Side-chain edits in a minibinder against a Curtobacterium DUF559 protein

The target is a DUF559 domain-containing protein from Curtobacterium. Its site combines a largely nonpolar patch of helix, loop and strand near the start of the chain with a more polar region formed by later segments.

Target sequence: MISHESAVAMLGLPWLGEFPTHVVATDPRRATGQRRAHLQKVGGAGRPIACASVGGLPVTTLVVTGVDVALRASFRTAVVVLDAVLARGVPQDALLAELRSREPRPRASTRARRAIEFADAAADSPGESVARLCWAEAGFPPPVLQQEFRDAAGLIGRVDFWFEDAGVVVEFDGLVKYRDRTMRAGRSPERVVIDEKLREDRLRAHRHVRRVVRVTWPDVEPGGNGPAALEAAGVRRVR

The binder has 74 residues in three helices. Helix 1 supplies most of the interface, joined by the following loop, the start of helix 2 and part of helix 3.

Starting binder sequence: MSDDEAEELFLKLLLKFLPVRLMMKMRGELGTSEEVEKAREEVISELREARKRGAGFPELASYVDALIQELEAA

Folding the sequences together gives this model.
């Protein structure tokens, strides 16, 4: 059955890793892996493996795929995938139970468990998942995700990160929303800019909001300016 | 075309499909809509050509049709 990063793609999950050069599939009858020109087989250790179907193709389930990634991918990639798996309605306990059933080596078990426990269904994009990890690694307190704000005119919107004690809103600003016609919802590029400015003005005027910080991918990469920008806005490190 | 040749063709097509599927999911995060659209259209075109070659293999034809549908359902 199709597995690992190939299953991630088939299931419509996000991925930060390199694109595969082989189709990855798990064979439950094999103890060890096998590689062919276009196919990498992974051993299933003689255990039943839960299977789903995508277009009639056998693919590992969301639970199995999430744990496969947690055990083998980088921590950042694992958090991105696991956030999306949780957002699909998979319970955290199901991931932890699948991890235990594999009896992984102690270091792999600890890292995978940390990724599953850090994952949060409320992250709405890969950029938000990476930013959230960036804040945690920098020692900032956990923000509220997807906080709604309202004023006398009604709903202002939902923000990516709310650091309540500091009164700081942090937004992950993706470039495509200004250029992608689907994301503009029929508006001109100029109208999208105006609407975003009006929304930001209402946020800054809100009685509880002291600062609005915008970050992009370079800001949340290792060595990026995101942590310094939050600190300058008044978010205190607690670790 | 033999059964082994049909399987090998499908694996090659799947290797072209998987990166595009990831690019579509990562739209707005890592690449422009134009790059994603071009890659999507190129792979759909290759899948349609392979559909013609695989007409005598119902399972291959069914899998190729499913992949096309996944790419067209943007």
């Amino acid at each position: 059955m199709i597995s690992h990063e190939s299953a991630v793609a088939m299931l419509g999950l996000p991925w930060l890793g390199e694109f595969p050069t082989h189709v990855v599939a798990t064979d439950p009858r094999r103890a060890t892996g096998q590689r062919r020109a276009h196919l990498q087989k992974v051993g299933g250790a003689g255990r039943p493996i839960a299977c789903a179907s995508v277009g009639g193709l056998p693919v590992t389930t969301l639970v199995v795929t999430g744990v496969d990634v947690a055990l083998r991918a980088s921590f950042r990639t694992a958090v991105v995938v696991l956030d999306a798996v949780l957002a699909r309605g998979v319970p955290q306990d199901a991931l932890l139970a699948e991890l235990r059933s594999r009896e992984p080596r102690p270091r792999a078990s600890t890292r995978a468990r940390r990724a599953i426990e850090f994952a949060d269904a409320a992250a709405d994009s890969p950029g938000e998942s990476v930013a959230r990890l960036c804040w945690a690694e920098a020692g900032f307190p956990p923000p509220v995700l997807q906080q709604e704000f309202r004023d006398a005119a009604g709903l202002i919107g939902r923000v990516d990160f709310w650091f309540e004690d500091a009164g700081v809103v942090v937004e992950f600003d993706g470039l495509v929303k200004y250029r992608d016609r689907t994301m503009r919802a029929g508006r001109s590029p100029e109208r999208v800019v105006i609407d975003e400015k009006l929304r930001e003005d209402r946020l800054r005027a809100h009685r509880h909001v002291r600062r609005v910080v915008r970050v992009t991918w370079p800001d949340v990469e290792p060595g990026g300016n995101g942590p310094a920008a939050l600190e300058a806005a008044g978010v205190r490190r607690v670790r | 075309m033999s059964d082994d040749e049909a399987e090998e063709l499908f694996l090659k097509l799947l290797l072209k499909f998987l990166p595009v599927r990831l690019m579509m999911k990562m739209r707005g995060e890592l690449g422009t809509s134009e790059e994603v659209e071009k890659a999507r259209e190129e792979v759909i075109s290759e899948l349609r050509e392979a559909r013609k070659r695989g007409a005598g293999f119902p399972e291959l034809a069914s899998y190729v049709d499913a992949l096309i549908q996944e790419l067209e359902a943007a």

All structures and binding outcomes here come from computation, not measurement. Each mutant is made from and compared with the parent sequence, meaning the best design so far.

1. Is E29I likely to make the binder stickier toward the target? Result: No, predicted binding is about the same. In the binder's loop, Glu29 rests against target Pro126 and Trp217 and hydrogen-bonds to Trp217 and the Gly127 backbone. Isoleucine keeps only the Trp217 packing. New contacts, from binder Leu11 to target Leu39 and binder Leu30 to target Phe19, may compensate. The parent sequence stays.

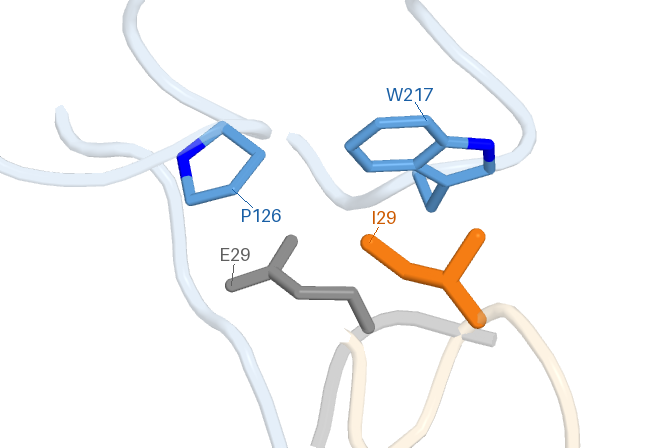
E29I near target Pro126 and Trp217, with the old binder laid onto the new pose, the old side chain gray, the new one orange and target residues blue. Each close-up shows one of several predicted models, with close polar atoms joined by dashes; the text follows the consensus of the predictions, so the two can differ.

2. Relative to the parent sequence, is the E29L mutant a tighter or a looser binder? Result: Looser, as modelled. Like isoleucine, leucine keeps only the packing against target Trp217. Here, however, no new contacts appear, and binder Lys25 loses target Leu13 and Pro14, which may explain why such similar side chains fare differently. The edit is dropped.

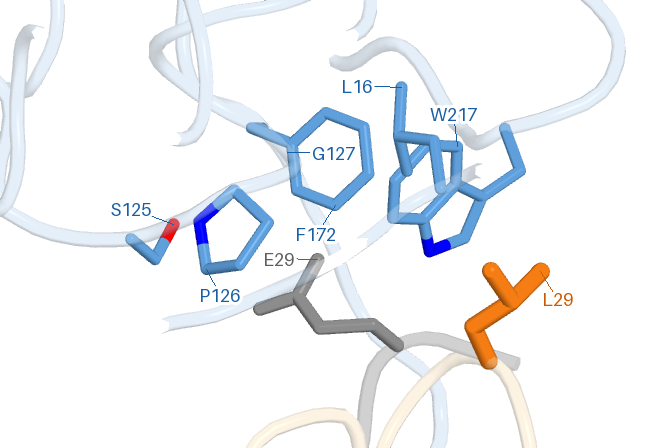
E29L beside target Pro126, Gly127 and Trp217.

3. How does E7W/E29I/A66Q affect recognition of the target? Result: Predicted recognition suffers greatly. In the parent sequence, helix 1 Glu7 grazes target Arg36, and helix 3 Ala66 sits against target Gly55. The mutant cannot be placed reliably, so its contacts are unknown. Since E29I alone is tolerated, the added bulk at positions 7 and 66, or the combination, is suspect. None of the edits is kept.

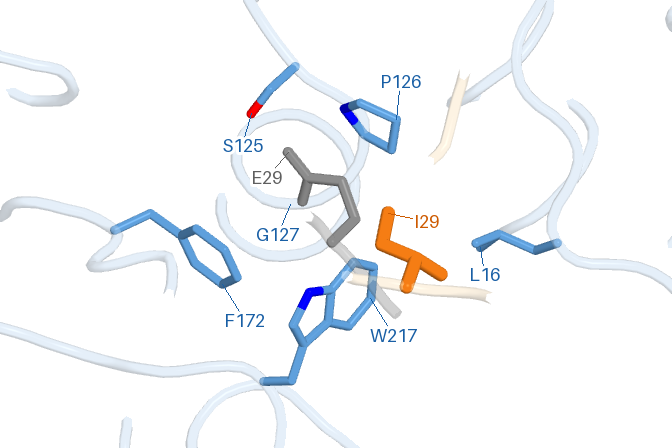
E29I near target Pro126, Gly127 and Trp217, with the mutant laid onto the parent's pose.

4. Is binding gained or reduced with L15D? Result: Sharply reduced, by prediction. Leu15 in binder helix 1 lies against target Thr21, His22, Val23 and His38. With aspartate, no dependable complex emerges. A plausible reason is the cost of stripping water from a charged group in this covered spot. Leu15 stays.

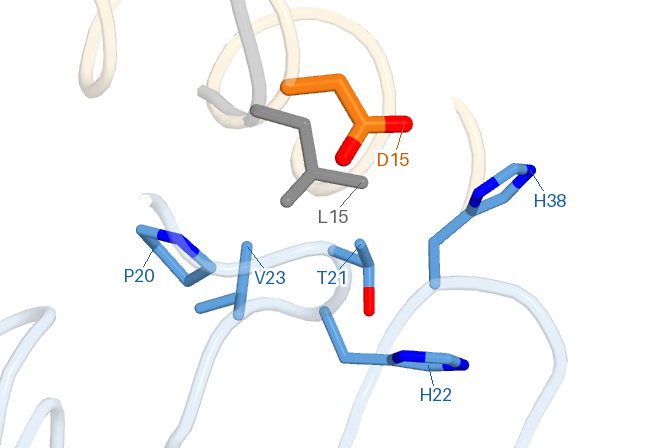
L15D near target Thr21, His22, Val23 and His38, with the mutant laid onto the parent's pose.

5. Is L18K likely to make the binder stickier? Result: No, it is expected to be far less sticky. Binder Leu18, in helix 1, nestles against Ser6, Ala9 and Met10 of a target helix. Lysine would bring a charge into this mostly nonpolar patch, which may be why the mutant finds no convincing position. The edit is discarded.

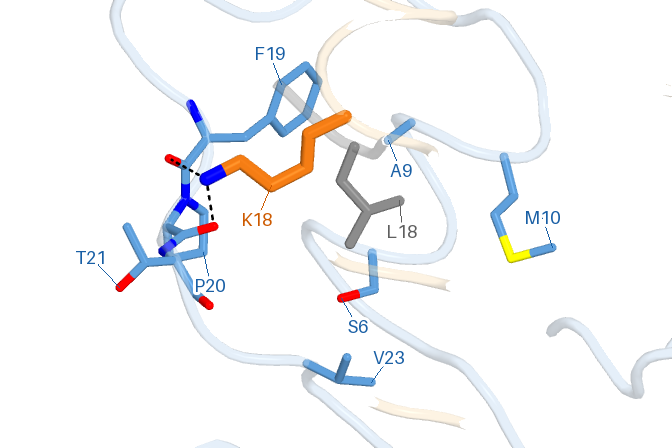
L18K among target Ser6, Ala9, Met10 and Phe19.

6. Is the L22W/E29L/Y63I mutant tighter or looser than the parent sequence? Result: Looser in the prediction. In helix 1, Trp22 retains leucine's contacts with target Ala9, Trp15 and Phe19. Binder Leu29 loses glutamate's hydrogen bonds, and helix 3 Ile63 keeps target Leu57 but not Gly56. Among other shifts, binder Glu7 gains a salt bridge to target Arg36, while binder Met23 leaves target Phe19. E29L is unfavorable alone, so the other edits' effects are unclear. The parent sequence stands.

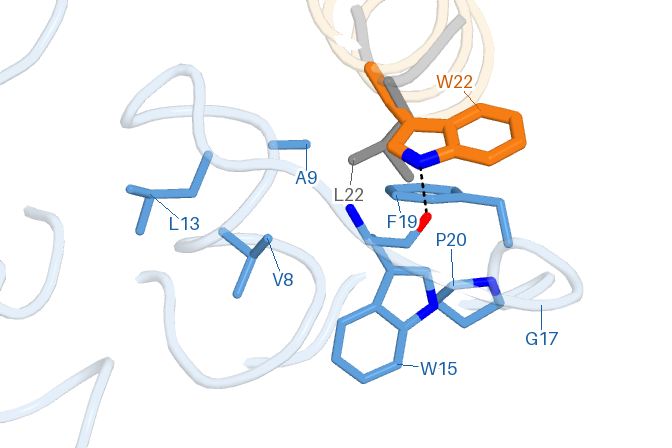
L22W beside target Ala9, Trp15 and Phe19.

7. What does T32A do to recognition of the target? Result: Computed recognition looks essentially the same. Neither threonine nor alanine at this loop position holds a lasting target contact. Binder Leu67 picks up target Met10 without evident benefit, and the edit is not retained.

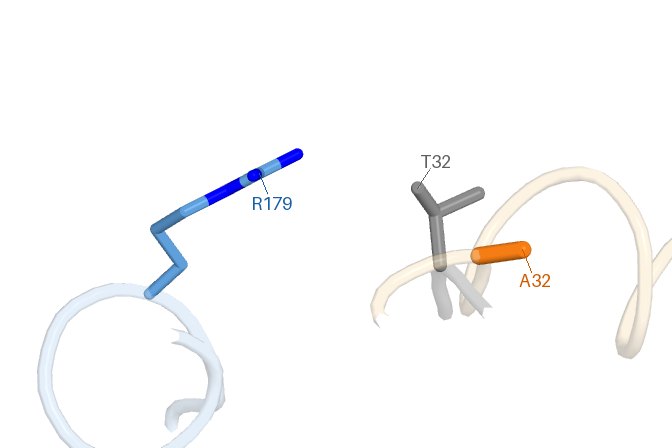
T32A with target Arg179.

8. Is binding gained or reduced with E8G? Result: Predicted binding is reduced. Glu8 in helix 1 leans on target His38 and hydrogen-bonds to it, whereas glycine has no side chain to do either. Glycine's flexibility may also destabilize the helix. Glu8 is kept.

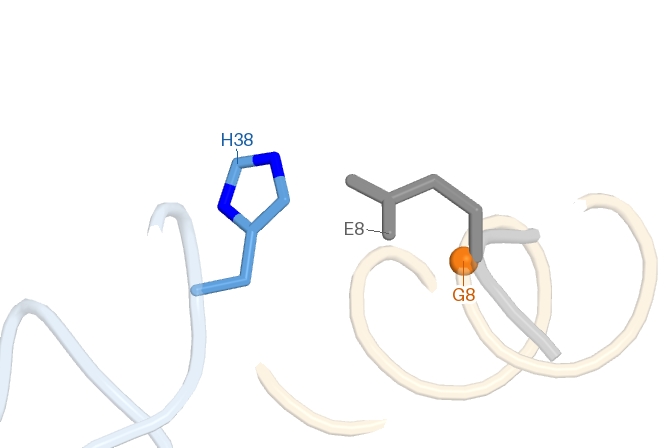
E8G next to target His38.

9. Is F10W likely to make the binder stickier? Result: No, it is predicted to be much less sticky. Phe10 in helix 1 presses against target Leu57, and the mutant has no trustworthy bound arrangement. Both side chains are aromatic, so tryptophan's larger ring may simply fit the space poorly. The edit is dropped.

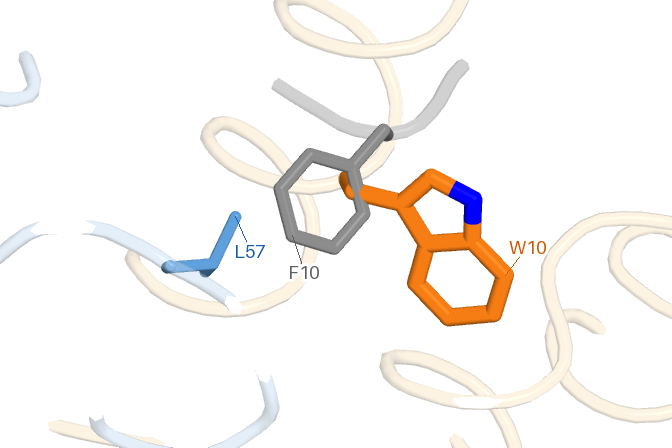
F10W next to target Leu57.

10. Compared with the parent sequence, is the L15A mutant tighter or looser? Result: Much tighter, as modelled. Where leucine meets target Thr21, His22, Val23 and His38, alanine touches only His22. Elsewhere, binder Glu7 forms a salt bridge with target Arg36, and binder Leu11 and Leu18 reach target Leu39 and Phe19, respectively. The binder also gives up contacts from Leu22 to target Ala9 and Met23 to target Phe19, along with the Glu29 side-chain hydrogen bond to target Trp217. A small, uncharged residue may let helix 1 seat better, without aspartate's burial cost. This mutant becomes the parent sequence.

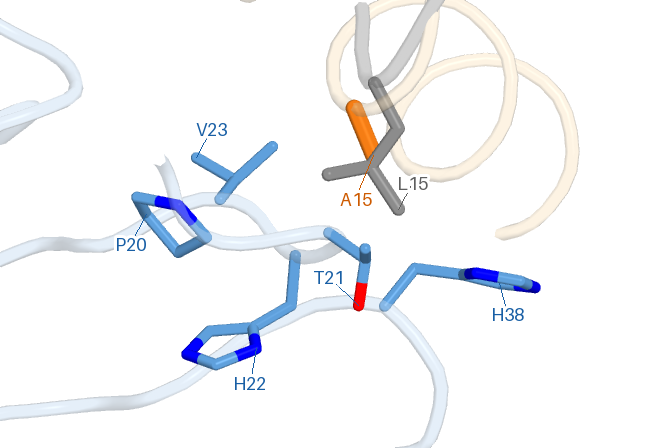
L15A among target Thr21, His22, Val23 and His38.

11. How does E70I affect recognition of the target? Result: Predicted recognition improves. Glu70 in helix 3 has no persistent target contact, while isoleucine just brushes target Val54. A nonpolar residue may suit that neighbor better than a charge, though so light a touch is a thin explanation. E70I is carried forward.

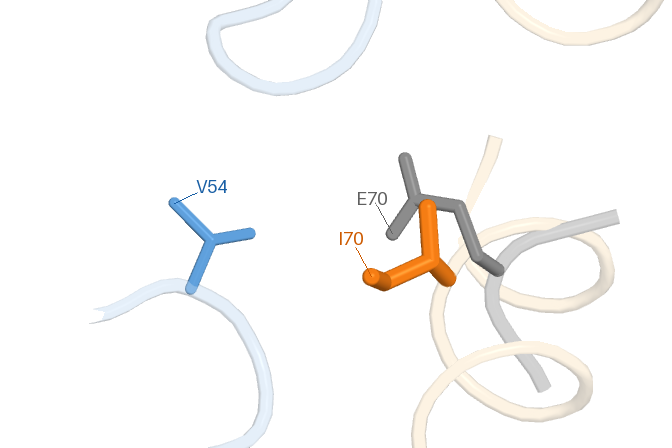
E70I near target Val54.

12. Is binding gained or reduced with G28E? Result: Neither; computed binding is about unchanged. Gly28 in the binder's loop only skims target Gly174, Val176 and Met183. Glutamate skims Val176 and finds no target partner for its charge. The parent sequence stays.

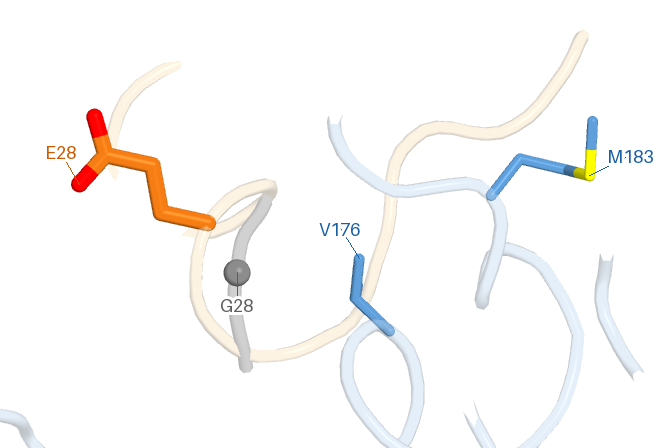
G28E near target Val176 and Met183.

13. Is F17K likely to make the binder stickier? Result: No, it is expected to be far less sticky. The ring of helix 1 Phe17 lies against target Met10, a commonly favorable pairing of aromatic and sulfur-bearing groups. The lysine mutant cannot be positioned with confidence, suggesting that this spot needs nonpolar cover. Phe17 remains.

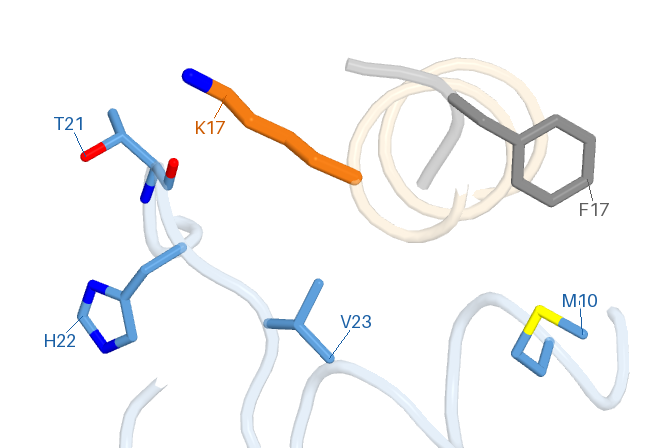
F17K near target Met10 and Val23, with the mutant laid onto the parent's pose.

14. Is the L22I/G31Y/G54L mutant tighter or looser than the parent sequence? Result: Tighter, by prediction. Binder Ile22 keeps target Trp15 and Phe19 and trades Pro14 for Ala9. In the loop, Tyr31 only grazes target Val176, as glycine does, and position 54 in helix 2 has no stable target contact either way. Binder Thr32 now meets Val176, and the binder's Ser33 backbone hydrogen-bonds to target Asp180, while binder Arg21 loses its bond to the target's Ala9 backbone. The helix and loop may settle better, but no single edit can take the credit. All three enter the parent sequence.

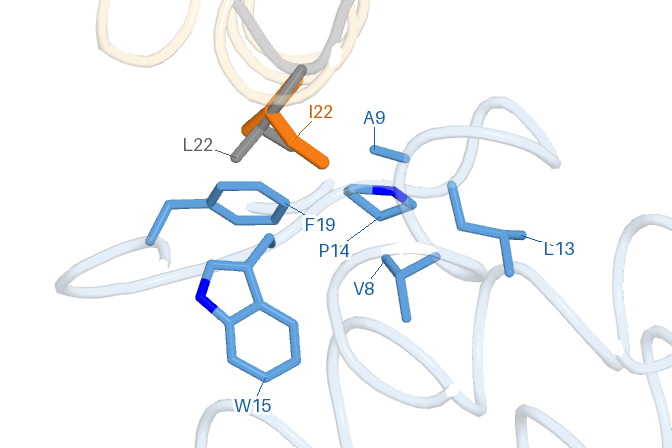
L22I among target Ala9, Pro14, Trp15 and Phe19.

15. What does E29Q/E41K/Q69E do to recognition? Result: Modelled recognition looks essentially the same. Binder Gln29 preserves glutamate's contacts with target Pro126, Gly127 and Trp217 and adds a hydrogen bond to Ser125, so the negative charge seems dispensable. Positions 41 in helix 2 and 69 in helix 3 remain without regular target partners, and binder Thr32 loses target Val176. The edits are not adopted.

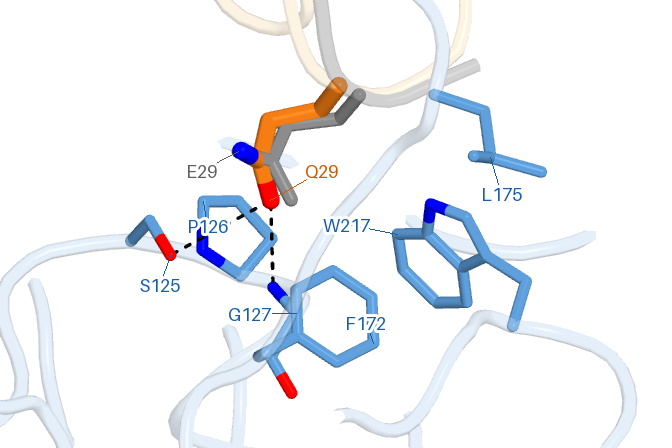
E29Q beside target Ser125, Pro126, Gly127 and Trp217.

16. Is binding gained or reduced with R21K? Result: Neither; predicted binding holds about level. Arg21 in helix 1 hydrogen-bonds to the backbone of target Met10, whereas lysine rests against target Ala9. The positive charge is preserved, and the exchanged contacts may roughly balance. Arg21 stays.

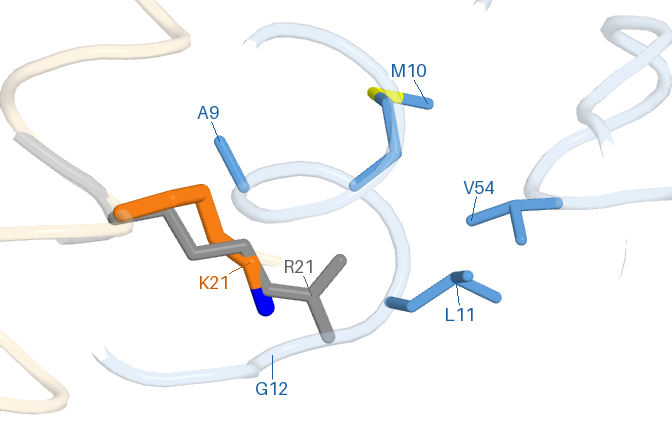
R21K near target Ala9 and Met10.

17. Is L18H/I22K/L30H likely to make the binder stickier? Result: No, it is computed to be much less sticky. Binder His18 gains a hydrogen bond to target Ser6 but loses Met10. Binder Lys22 bonds to the target's Gly17 backbone but loses Ala9. In the loop, His30 touches target Trp217 as leucine does. The new bonds probably fail to repay the burial of polar groups, consistent with L18K, although the edits cannot be separated. None is kept.

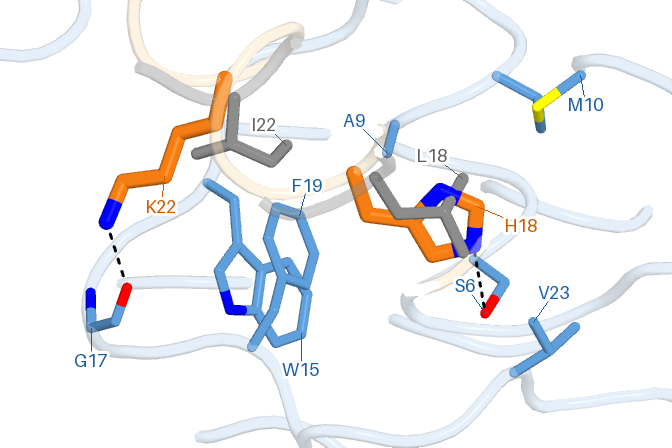
L18H/I22K among target Ser6, Ala9, Met10, Trp15, Gly17 and Phe19.

18. Relative to the parent sequence, is the G28N mutant tighter or looser? Result: Neither; predicted affinity is about equal. In place of glycine's glancing contacts, binder Asn28 lies against target Val176 and Asp180, hydrogen-bonds to Asp180 and bonds backbone to backbone with Leu175. Binder Ser33 loses its backbone bond to Asp180, which may offset these gains. The parent sequence is retained.

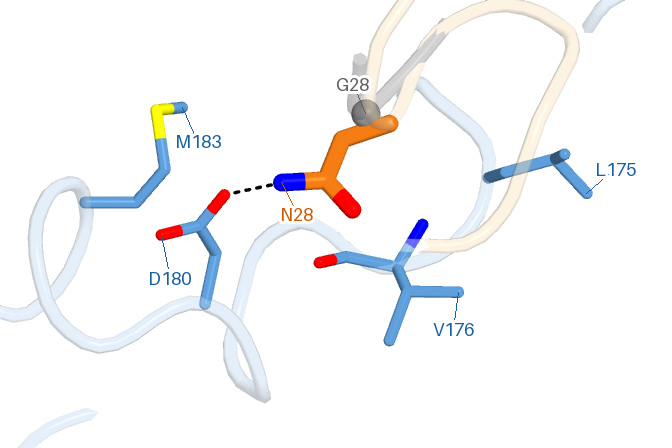
G28N beside target Leu175, Val176 and Asp180.

The best design overall is mutant 14, which carries L15A/L22I/G31Y/G54L/E70I and is predicted to bind far better than the starting sequence, with a confidently modelled interface.

Final binder sequence: MSDDEAEELFLKLLAKFLPVRIMMKMRGELYTSEEVEKAREEVISELREARKRLAGFPELASYVDALIQILEAA

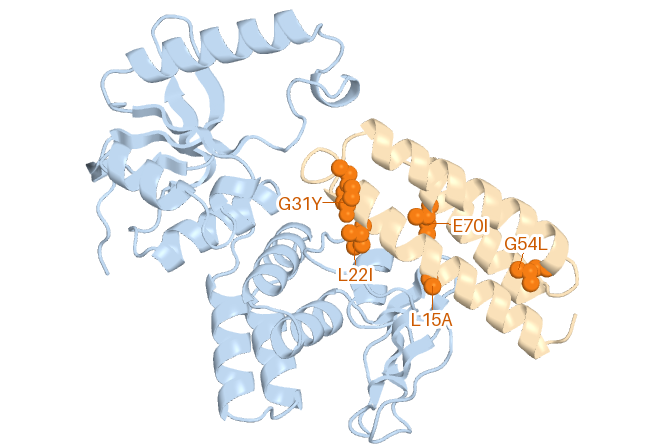
The whole final complex, with the target pale blue, the binder pale orange and side chains that differ from the start as orange spheres.

The predictions favor a nonpolar face on binder helix 1: Phe10 against target Leu57, Phe17 against target Met10, and Leu18 and Ile22 over the target patch around Ala9 and Phe19. Binder Leu11 and Leu14 extend this face toward target Leu39 and Val23. Position 15 does best small and uncharged, with alanine giving the largest predicted gain despite touching less of the target.

Around that face, the models favor glutamate over glycine at binder position 8, which joins Glu7 in pairing with target Arg36 in the final complex. Binder position 29, beside target Trp217, accepts glutamate, isoleucine and apparently glutamine, while binder Ser33 offers hydrogen bonds to target Asp180. Isoleucine is preferred to glutamate at position 70. Ile22, Tyr31 and Leu54 are supported only as a set.

The predictions argue against aspartate at binder position 15, lysine at 17 or 18, tryptophan at 10 and leucine at 29. Extra hydrogen bonds alone do not ensure better predicted binding, especially where they come at the expense of nonpolar packing.